# Shaping a minibinder against a glutaredoxin family protein

The starting design is an 83-residue minibinder that lays its third strand against a glutaredoxin family protein from Comamonadaceae.

Starting design: SDHTTFEARAREGARTRFARAEFDANGNAVSQLLKPPVESNAPPLLYRRTANGPRRMRRSDRDFERVARYFRREFGFDPRYYN

Target, possibly one domain of the full protein: MSGGGSSSASLPLELRNAVSRYPVTLYTSPDCGPCAAARSYLTTRGVPYTERTVTTNEDIKALASVAGEPRVPFATIGGQHVSGFSDQEYGTYLDAAGYPKTSQLPASWRNPAAAPLVAVQAPQAAANRPATPRAPQPRAEAPAPSAPSPANPAGIRF

A model of the two together, with the target as the first chain:
């Protein structure tokens, strides 16, 4: 018996239909108690979801554009917007969307990892800047491998 | 709704330092507003939002200690020293 739970095609029909018609996206931030509660509810109920993290000012602006204000947790269940977390509200919308009331996910199922709401393109920003020699950093903790002498842990050069 | 919203805000000139959180009737946190505060030297004061506007909380209020602890943990404001 194949135990792979990574594809929605292997899910029971009821769950597969709900996921296809009413995909769930959860928007969260670090150190957010109600975000953890929302995550726990979806996990316990066996609802596959995409998680987007809101940590930078760009993320906050993007969340406000989607949700009307930058409040977490925020969820989309298909086209329905759900601000904040309550068991009753999540339950009502997920029931209406046809999600099973108890988990039907295989034991091997893995939810996709959370990703930033706004993708980070750090190499692109560096490529657009002139190369500047980096000022010498005070590296008291780093050994200097340029010198062959290990008498000083920082590599005495003089 | 049975939800209660609390905010901490301090005012210095035209700037406002601001944090807001919503709780259900059982005291569970429901949501947090993500907004970088404008920097201020004024102490944070804890307010309960009401139909007539924000009302400054007192240390004797039933829920003050629970909400103040939440704001200290989540937003770095400690209104227990100011209200």
């Amino acid at each position: 018996m194949s135990g792979g739970g990574s594809s929605s095609a292997s899910l029971p029909l009821e769950l597969r239909n709900a996921v296809s018609r009413y995909p769930v996206t959860l928007y969260t931030s670090p150190d957010c108690g109600p975000c953890a509660a929302a995550r726990s509810y979806l996990t316990t109920r066996g609802v596959p979801y995409t998680e987007r993290t809101v940590t930078t000012n760009e993320d906050i602006k993007a969340l406000a554009s989607v949700a009307g204000e930058p409040r977490v947790p925020f969820a989309t269940i298909g086209g329905q917007h759900v601000s904040g977390f309550s068991d009753q509200e999540y339950g009502t919308y997920l029931d209406a969307a046809g999600y099973p009331k108890t988990s039907q996910l295989p034991a091997s199922w893995r939810n996709p990892a959370a990703a930033p709401l706004v993708a980070v393109q750090a190499p692109q920003a560096a490529a657009n800047r002139p190369a500047t020699p980096r000022a010498p950093q005070p590296r008291a903790e780093a050994p200097a491998p340029s010198a062959p002498s290990p008498a000083n842990p920082a590599g005495i050069r003089f | 709704s049975d939800h209660t919203t609390f905010e901490a805000r301090a005012r210095e000139g035209a700037r406002t330092r601001f944090a807001r959180a919503e709780f259900d009737a059982n005291g569970n946190a429901v949501s947090q507003l993500l907004k970088p505060p404008v920097e201020s030297n004024a102490p944070p004061l804890l307010y309960r939002r009401t139909a007539n506007g924000p009302r400054r909380m007192r240390r004797s209020d039933r829920d003050f200690e629970r909400v103040a602890r939440y704001f200290r943990r989540e937003f770095g404001f400690d209104p227990r020293y100011y209200n």

The binder's Val30, Gln32 and Leu34 form backbone-to-backbone hydrogen bonds with the target's Phe85, Val72 and Pro70, respectively. Binder Ala29 rests on target Pro34, binder Ser31 and Leu33 meet target Arg71, and Leu34 reaches a largely nonpolar patch. All structures and outcomes here are computed, and none has been measured.

Each variant is made from, and compared with, the best design so far, called the parent.

## 1. A19I

Does A19I improve or worsen binding to the target?

It improves predicted binding, and the variant becomes the parent. Position 19, in the binder's second strand, has no lasting target contact as alanine or isoleucine, but binder Tyr70 now rests on target Pro34. Branched isoleucine suits strands, so it may help indirectly by steadying the fold.

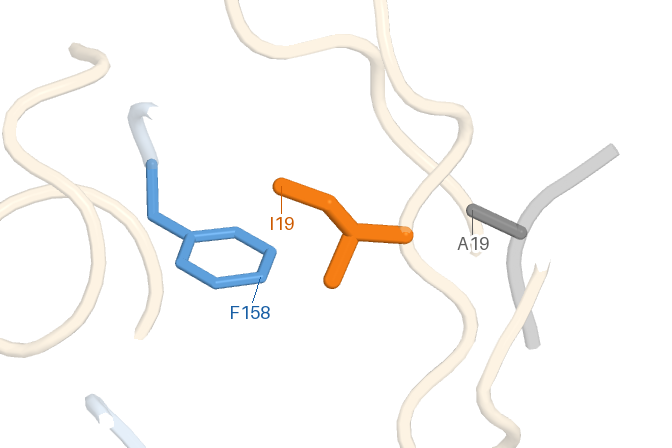
A19I is shown with target Phe158, with the old side chain gray, the new one orange and the target blue. Dashes in these pictures mark polar contacts in a single prediction; only those that persist from model to model count as bonds in the text.

## 2. E22Q and L34Y

Is there any binding benefit from E22Q with L34Y?

None: the pair is predicted to be a severe liability, and the variant cannot be placed reliably on the target. In the parent, second-strand Glu22 forms a salt bridge with target Arg71, while loop residue Leu34 nestles among target Ser29, Val54, Ile60, Pro70 and Val72. Glutamine removes the charge and tyrosine may overfill the patch, so either could be responsible.

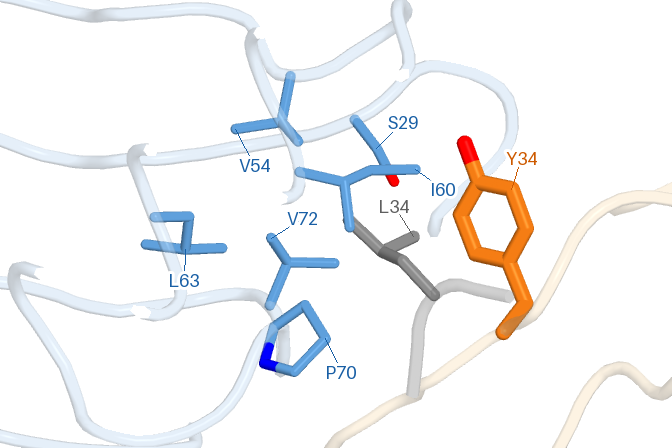
L34Y is shown among target Ser29, Val54, Ile60, Leu63, Pro70 and Val72.

## 3. L33P

What is the binding verdict on L33P?

Unfavorable: predicted binding is far weaker. The parent's Leu33 lies against target Pro70 and Arg71, whereas the variant finds no convincing placement. Proline restricts the backbone and may distort the third strand between two residues that hydrogen-bond to the target.

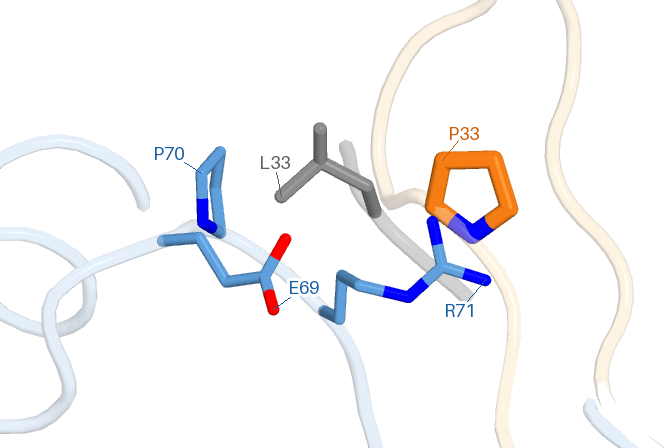
L33P appears beside target Glu69, Pro70 and Arg71.

## 4. K35P

If the parent acquires K35P, which way does binding move?

Downward, according to the prediction. Neither lysine nor proline at this binder loop position keeps hold of the target, yet binder Ser31 loses its hydrogen bond to target Arg71. A stiffer loop may disturb the preceding strand.

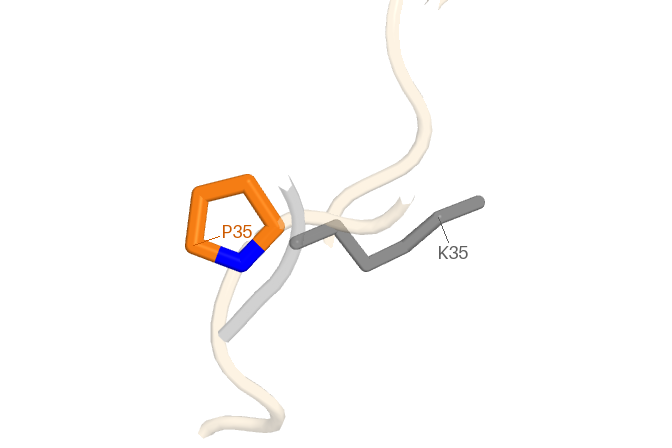
K35P is shown with no target residue near enough to draw.

## 5. V30S and P36D

How do V30S and P36D together affect affinity?

Predicted affinity falls sharply, and no dependable complex emerges. The parent's Val30 pairs its backbone with target Phe85, while its loop residue Pro36 only grazes target Asn57. Serine favors strands less than valine does, and aspartate adds charge and flexibility to the loop, but their effects cannot be separated.

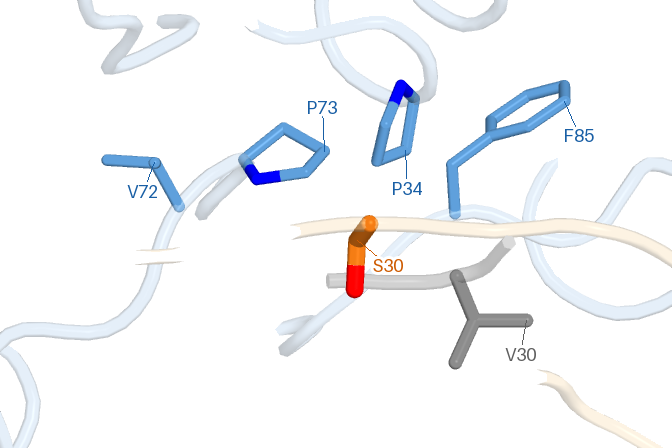
V30S is shown with target Pro34, Val72, Pro73 and Phe85, with the variant laid onto the parent's pose.

## 6. F77I

Does F77I strengthen or weaken binding?

Neither: the prediction looks about neutral, so the parent stays. This binder loop position has no persistent target contact with either hydrophobic side chain. The binder shifts and its Tyr70 leaves target Pro34, apparently at little net cost.

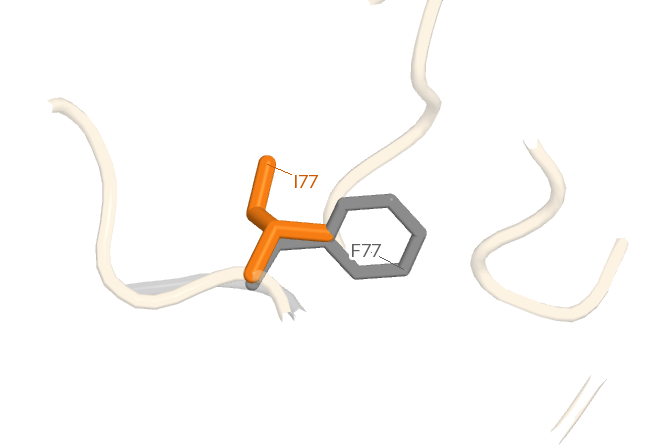
F77I is shown with the old binder laid onto the new pose and no target residue within drawing range.

## 7. A29F and V30L

Does binding gain anything from A29F with V30L?

No, predicted binding is far weaker, and the binder's position becomes uncertain. The parent's small Ala29, in the loop before the third strand, sits against target Pro34, where phenylalanine may not fit. Leucine may also support the backbone pairing with target Phe85 less well than valine. Neither explanation is isolated here.

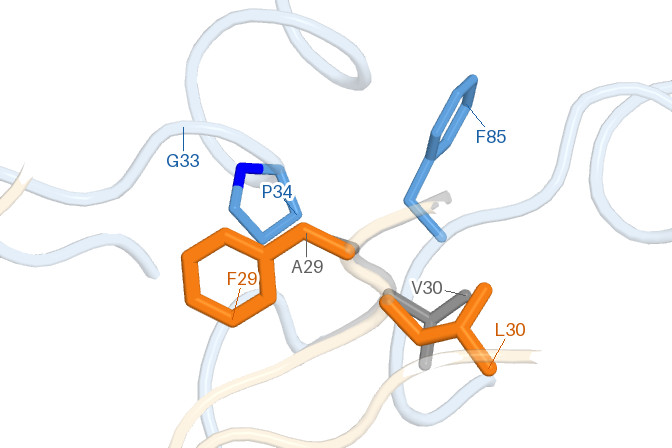
A29F and V30L appear with target Gly33, Pro34 and Phe85.

## 8. R15A and S31Q

What is the verdict on R15A with S31Q?

Unfavorable: predicted binding is weaker. Binder position 15, in the second strand, has no stable target contact before or after. Binder Gln31 still leans on target Arg71, but trades serine's hydrogen bond to it for bonds to target Ser83 and the backbone of Gly84, against which it also packs. The binder moves, and its Tyr70 leaves target Pro34. New hydrogen bonds need not make a better interface, although losing the binder's Arg15 could also matter.

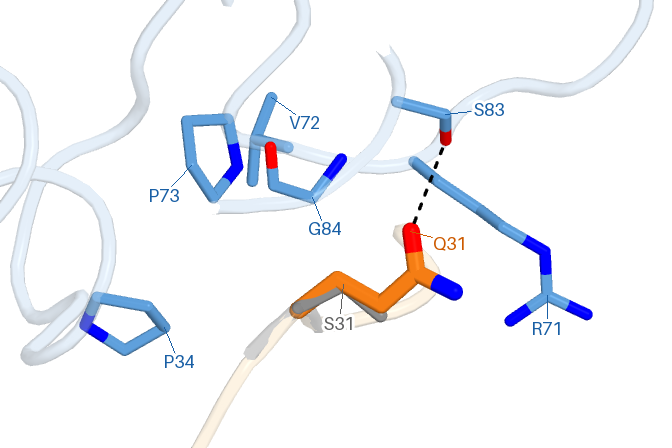
S31Q is shown among target Pro34, Arg71, Val72, Pro73, Ser83 and Gly84.

## 9. L33Y and G76M

If the parent takes on L33Y and G76M, where does binding go?

Probably nowhere: predicted binding stays about level, and the parent is kept. Binder Tyr33 covers target Pro70 and Arg71 as leucine does, suggesting room for a ring. Binder loop position 76 makes no regular target contact as glycine or methionine.

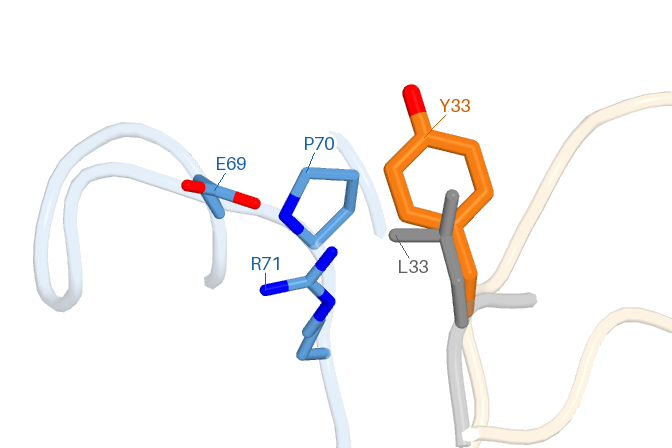
L33Y appears beside target Glu69, Pro70 and Arg71.

## 10. V30L and Q32A

What effect do V30L and Q32A have on affinity?

Computed affinity drops steeply, with no reliable bound arrangement. Besides pairing with the backbone of target Val72, the parent's Gln32 touches target Cys32 and hydrogen-bonds to the backbone of target Asp31. Alanine lacks glutamine's reach and polar tip, which plausibly hurts, but V30L could also upset the pairing with target Phe85.

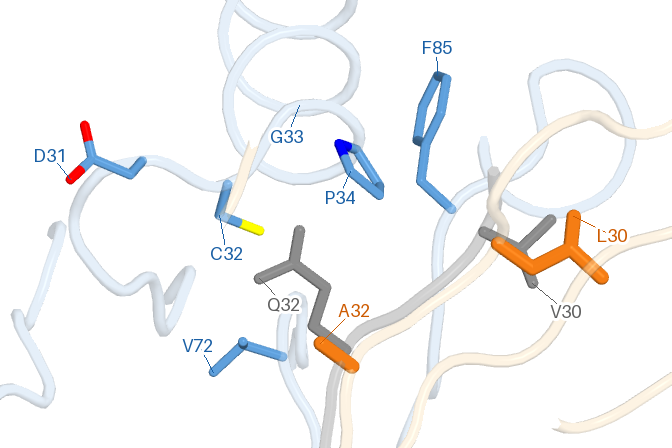
Q32A and V30L are shown with target Asp31, Cys32, Gly33, Pro34, Val72 and Phe85.

## 11. F18I and F75L

Do F18I and F75L improve or worsen binding?

They improve predicted binding, and both pass into the new parent. Binder position 18, in the second strand, has no sustained target contact either way. In the binder's helix, Phe75 touches target Asp31, a contact that Leu75 gives up, and the pose shifts. Smaller hydrophobic side chains may let the binder settle differently, but the contacts do not explain the gain.

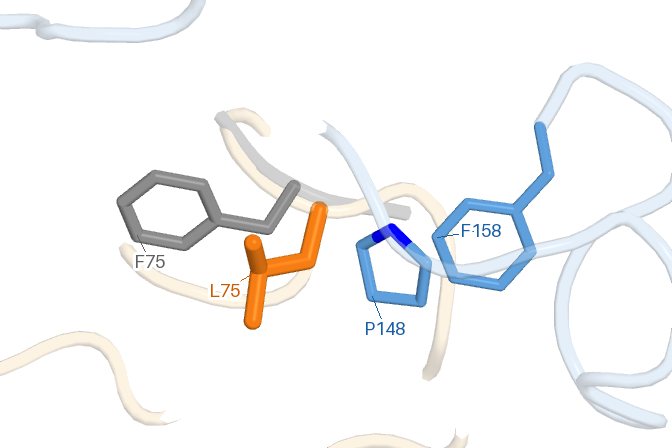
F75L is shown with target Pro148 and Phe158, with the old binder laid onto the new pose.

## 12. D2P and R20P

Is there any binding benefit from D2P with R20P?

Yes, a benefit is predicted, and this variant becomes the parent. Neither binder position, 2 in a loop or 20 in the second strand, holds a target contact before or after. The binder nevertheless shifts: its Val30 gains packing against target Gly84, and its Tyr70 gains a hydrogen bond to the backbone of target Gly33. Either proline, or both, may favor this seating by restricting the backbone.

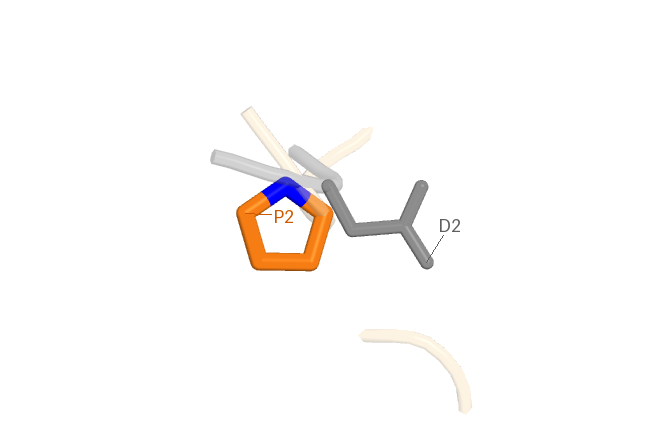
D2P is shown with no target residue close enough to include.

## 13. Q32M and L33P

What is the binding verdict on Q32M with L33P?

Unfavorable: modelled binding is far weaker. Binder Met32 touches target Cys32 and Val72 and keeps the backbone pairing, but loses glutamine's bond to target Asp31. Binder Pro33 retains target Arg71 but loses Pro70. The pose shifts, and the binder's Glu22, Ala29 and Val30 part from target Arg71, Pro34 and Gly84, respectively, so the disruption spreads beyond the replacements.

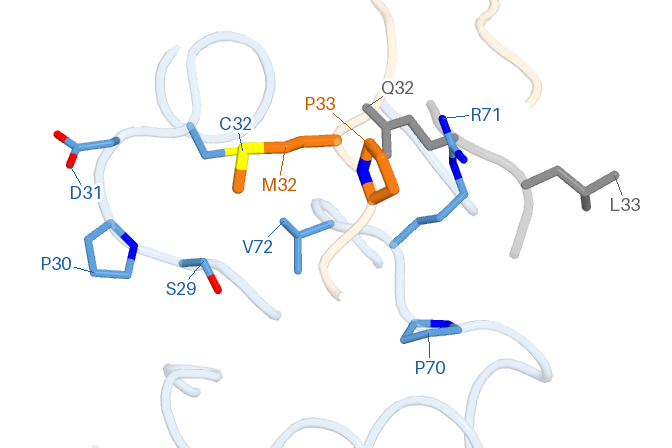
Q32M and L33P are shown with target Ser29 to Cys32 and Pro70 to Val72, with the old binder laid onto the new pose.

## 14. Q32M

If the parent acquires only Q32M, which way does binding move?

Steeply downward in the prediction, with no trustworthy placement. Methionine is about as long as glutamine but lacks its amide. This suggests that the hydrogen bond to the backbone of target Asp31 matters, and that filling the space beside target Cys32 is insufficient.

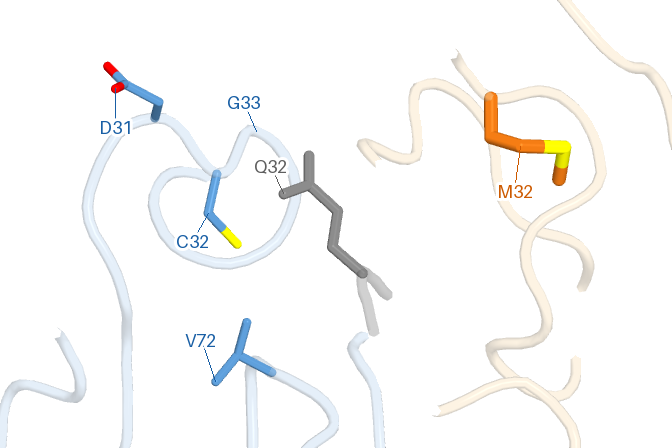
Q32M is shown with target Asp31, Cys32, Gly33 and Val72, with the variant laid onto the parent's pose.

## 15. L33P

How does L33P alone affect the current parent's affinity?

Predicted affinity decreases greatly. Binder Pro33 touches target Arg71 but gives up leucine's contact with target Pro70. The backbone of binder Pro20 gains a hydrogen bond to that arginine, while binder Glu22 loses its salt bridge to it. The binder's Ala29 and Val30 also lose their packing against target Pro34 and Gly84. Strand distortion would fit all three variants carrying this proline.

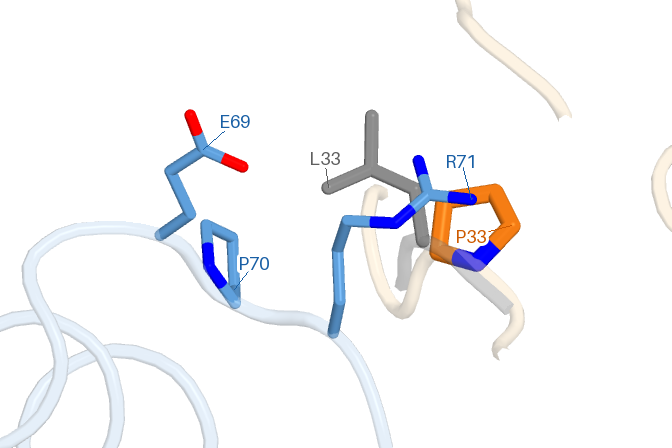
L33P is shown against target Glu69, Pro70 and Arg71.

## 16. K35P

Does K35P improve or worsen binding in the current parent?

It greatly worsens predicted binding, leaving no credible docking. Binder Lys35 still has no lasting target contact, so the losses in both parents may reflect a backbone shape or flexibility needed next to binder Leu34.

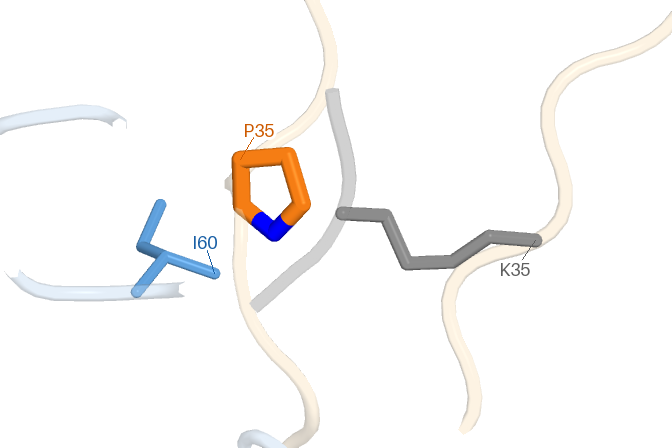
K35P appears with target Ile60.

## 17. Q32M and F64W

Does binding benefit from Q32M with F64W?

No, the pair is a large predicted liability, and the bound arrangement is uncertain. Methionine again removes the amide that reaches target Asp31. The parent's helical Phe64 has no consistent target contact. Because Q32M alone causes a large drop, tryptophan's own effect is unclear, though it provides no rescue.

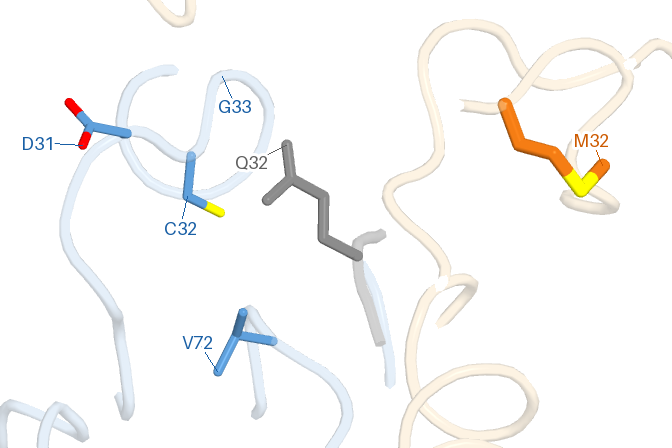
Q32M appears with target Asp31, Cys32, Gly33 and Val72, with the variant overlaid on the parent's pose.

## 18. R72L

What is the binding verdict on R72L?

Unfavorable: binding is expected to be far weaker. Neither arginine nor leucine at this position in the binder's helix engages the target steadily. Even so, binder Glu22 loses its salt bridge with target Arg71, and binder Ala29 and Val30 lift off target Pro34 and Gly84. The binder's arginine may help maintain the shape that presents these residues.

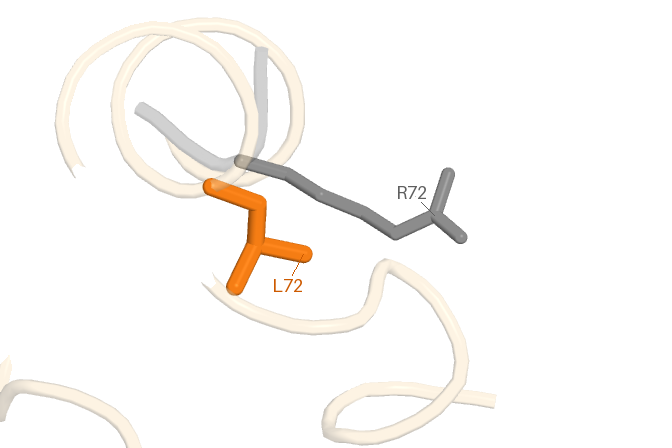
R72L is shown with the old binder laid onto the new pose and no target residue near enough to draw.

## What this target wants from a binder

The best design is variant 12, which carries D2P, F18I, A19I, R20P and F75L and is predicted to bind far better than the start.

Final design: SPHTTFEARAREGARTRIIPAEFDANGNAVSQLLKPPVESNAPPLLYRRTANGPRRMRRSDRDFERVARYFRRELGFDPRYYN

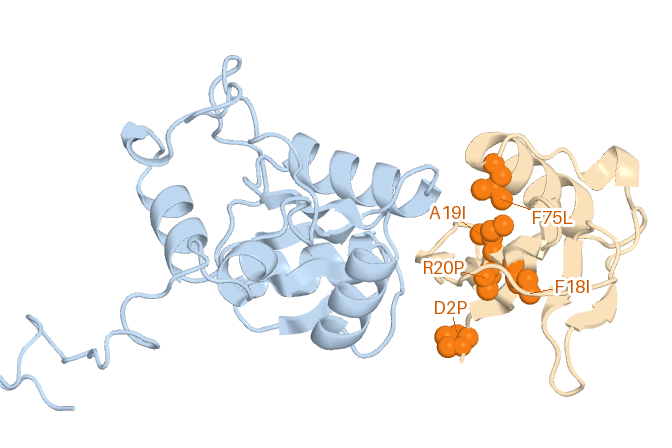
The final complex is shown with the target pale blue, the binder pale orange and the side chains that differ from the start as orange spheres.

None of the retained replacements contacts the target steadily, so their benefit probably comes from how the binder folds and sits. The final interface is modelled with confidence and still centers on binder residues 29 to 34, with backbone bonds to target Phe85, Val72 and Pro70.

Along this stretch, the predictions favor a polar amide at position 32, where glutamine reaches the backbone of target Asp31. Position 33 suits leucine against target Pro70 and Arg71, and appears to tolerate tyrosine. With less certainty, because their replacements come only in pairs, the predictions favor the binder's small Ala29 against target Pro34, its strand-forming Val30 against target Gly84, and its aliphatic Leu34 in the patch around target Val54 and Ile60. The same caution applies to its short, polar Ser31 and acidic Glu22, which both hold target Arg71. From the binder's helix, Tyr70 and Glu74 hydrogen-bond to the backbone of target Gly33, although no variant tests them.

The predictions argue against proline at binder positions 33 and 35, methionine at 32 and leucine at 72. They favor preserving the contacting strand and seeking gains in the scaffold around it, where even a residue without a target contact can matter greatly.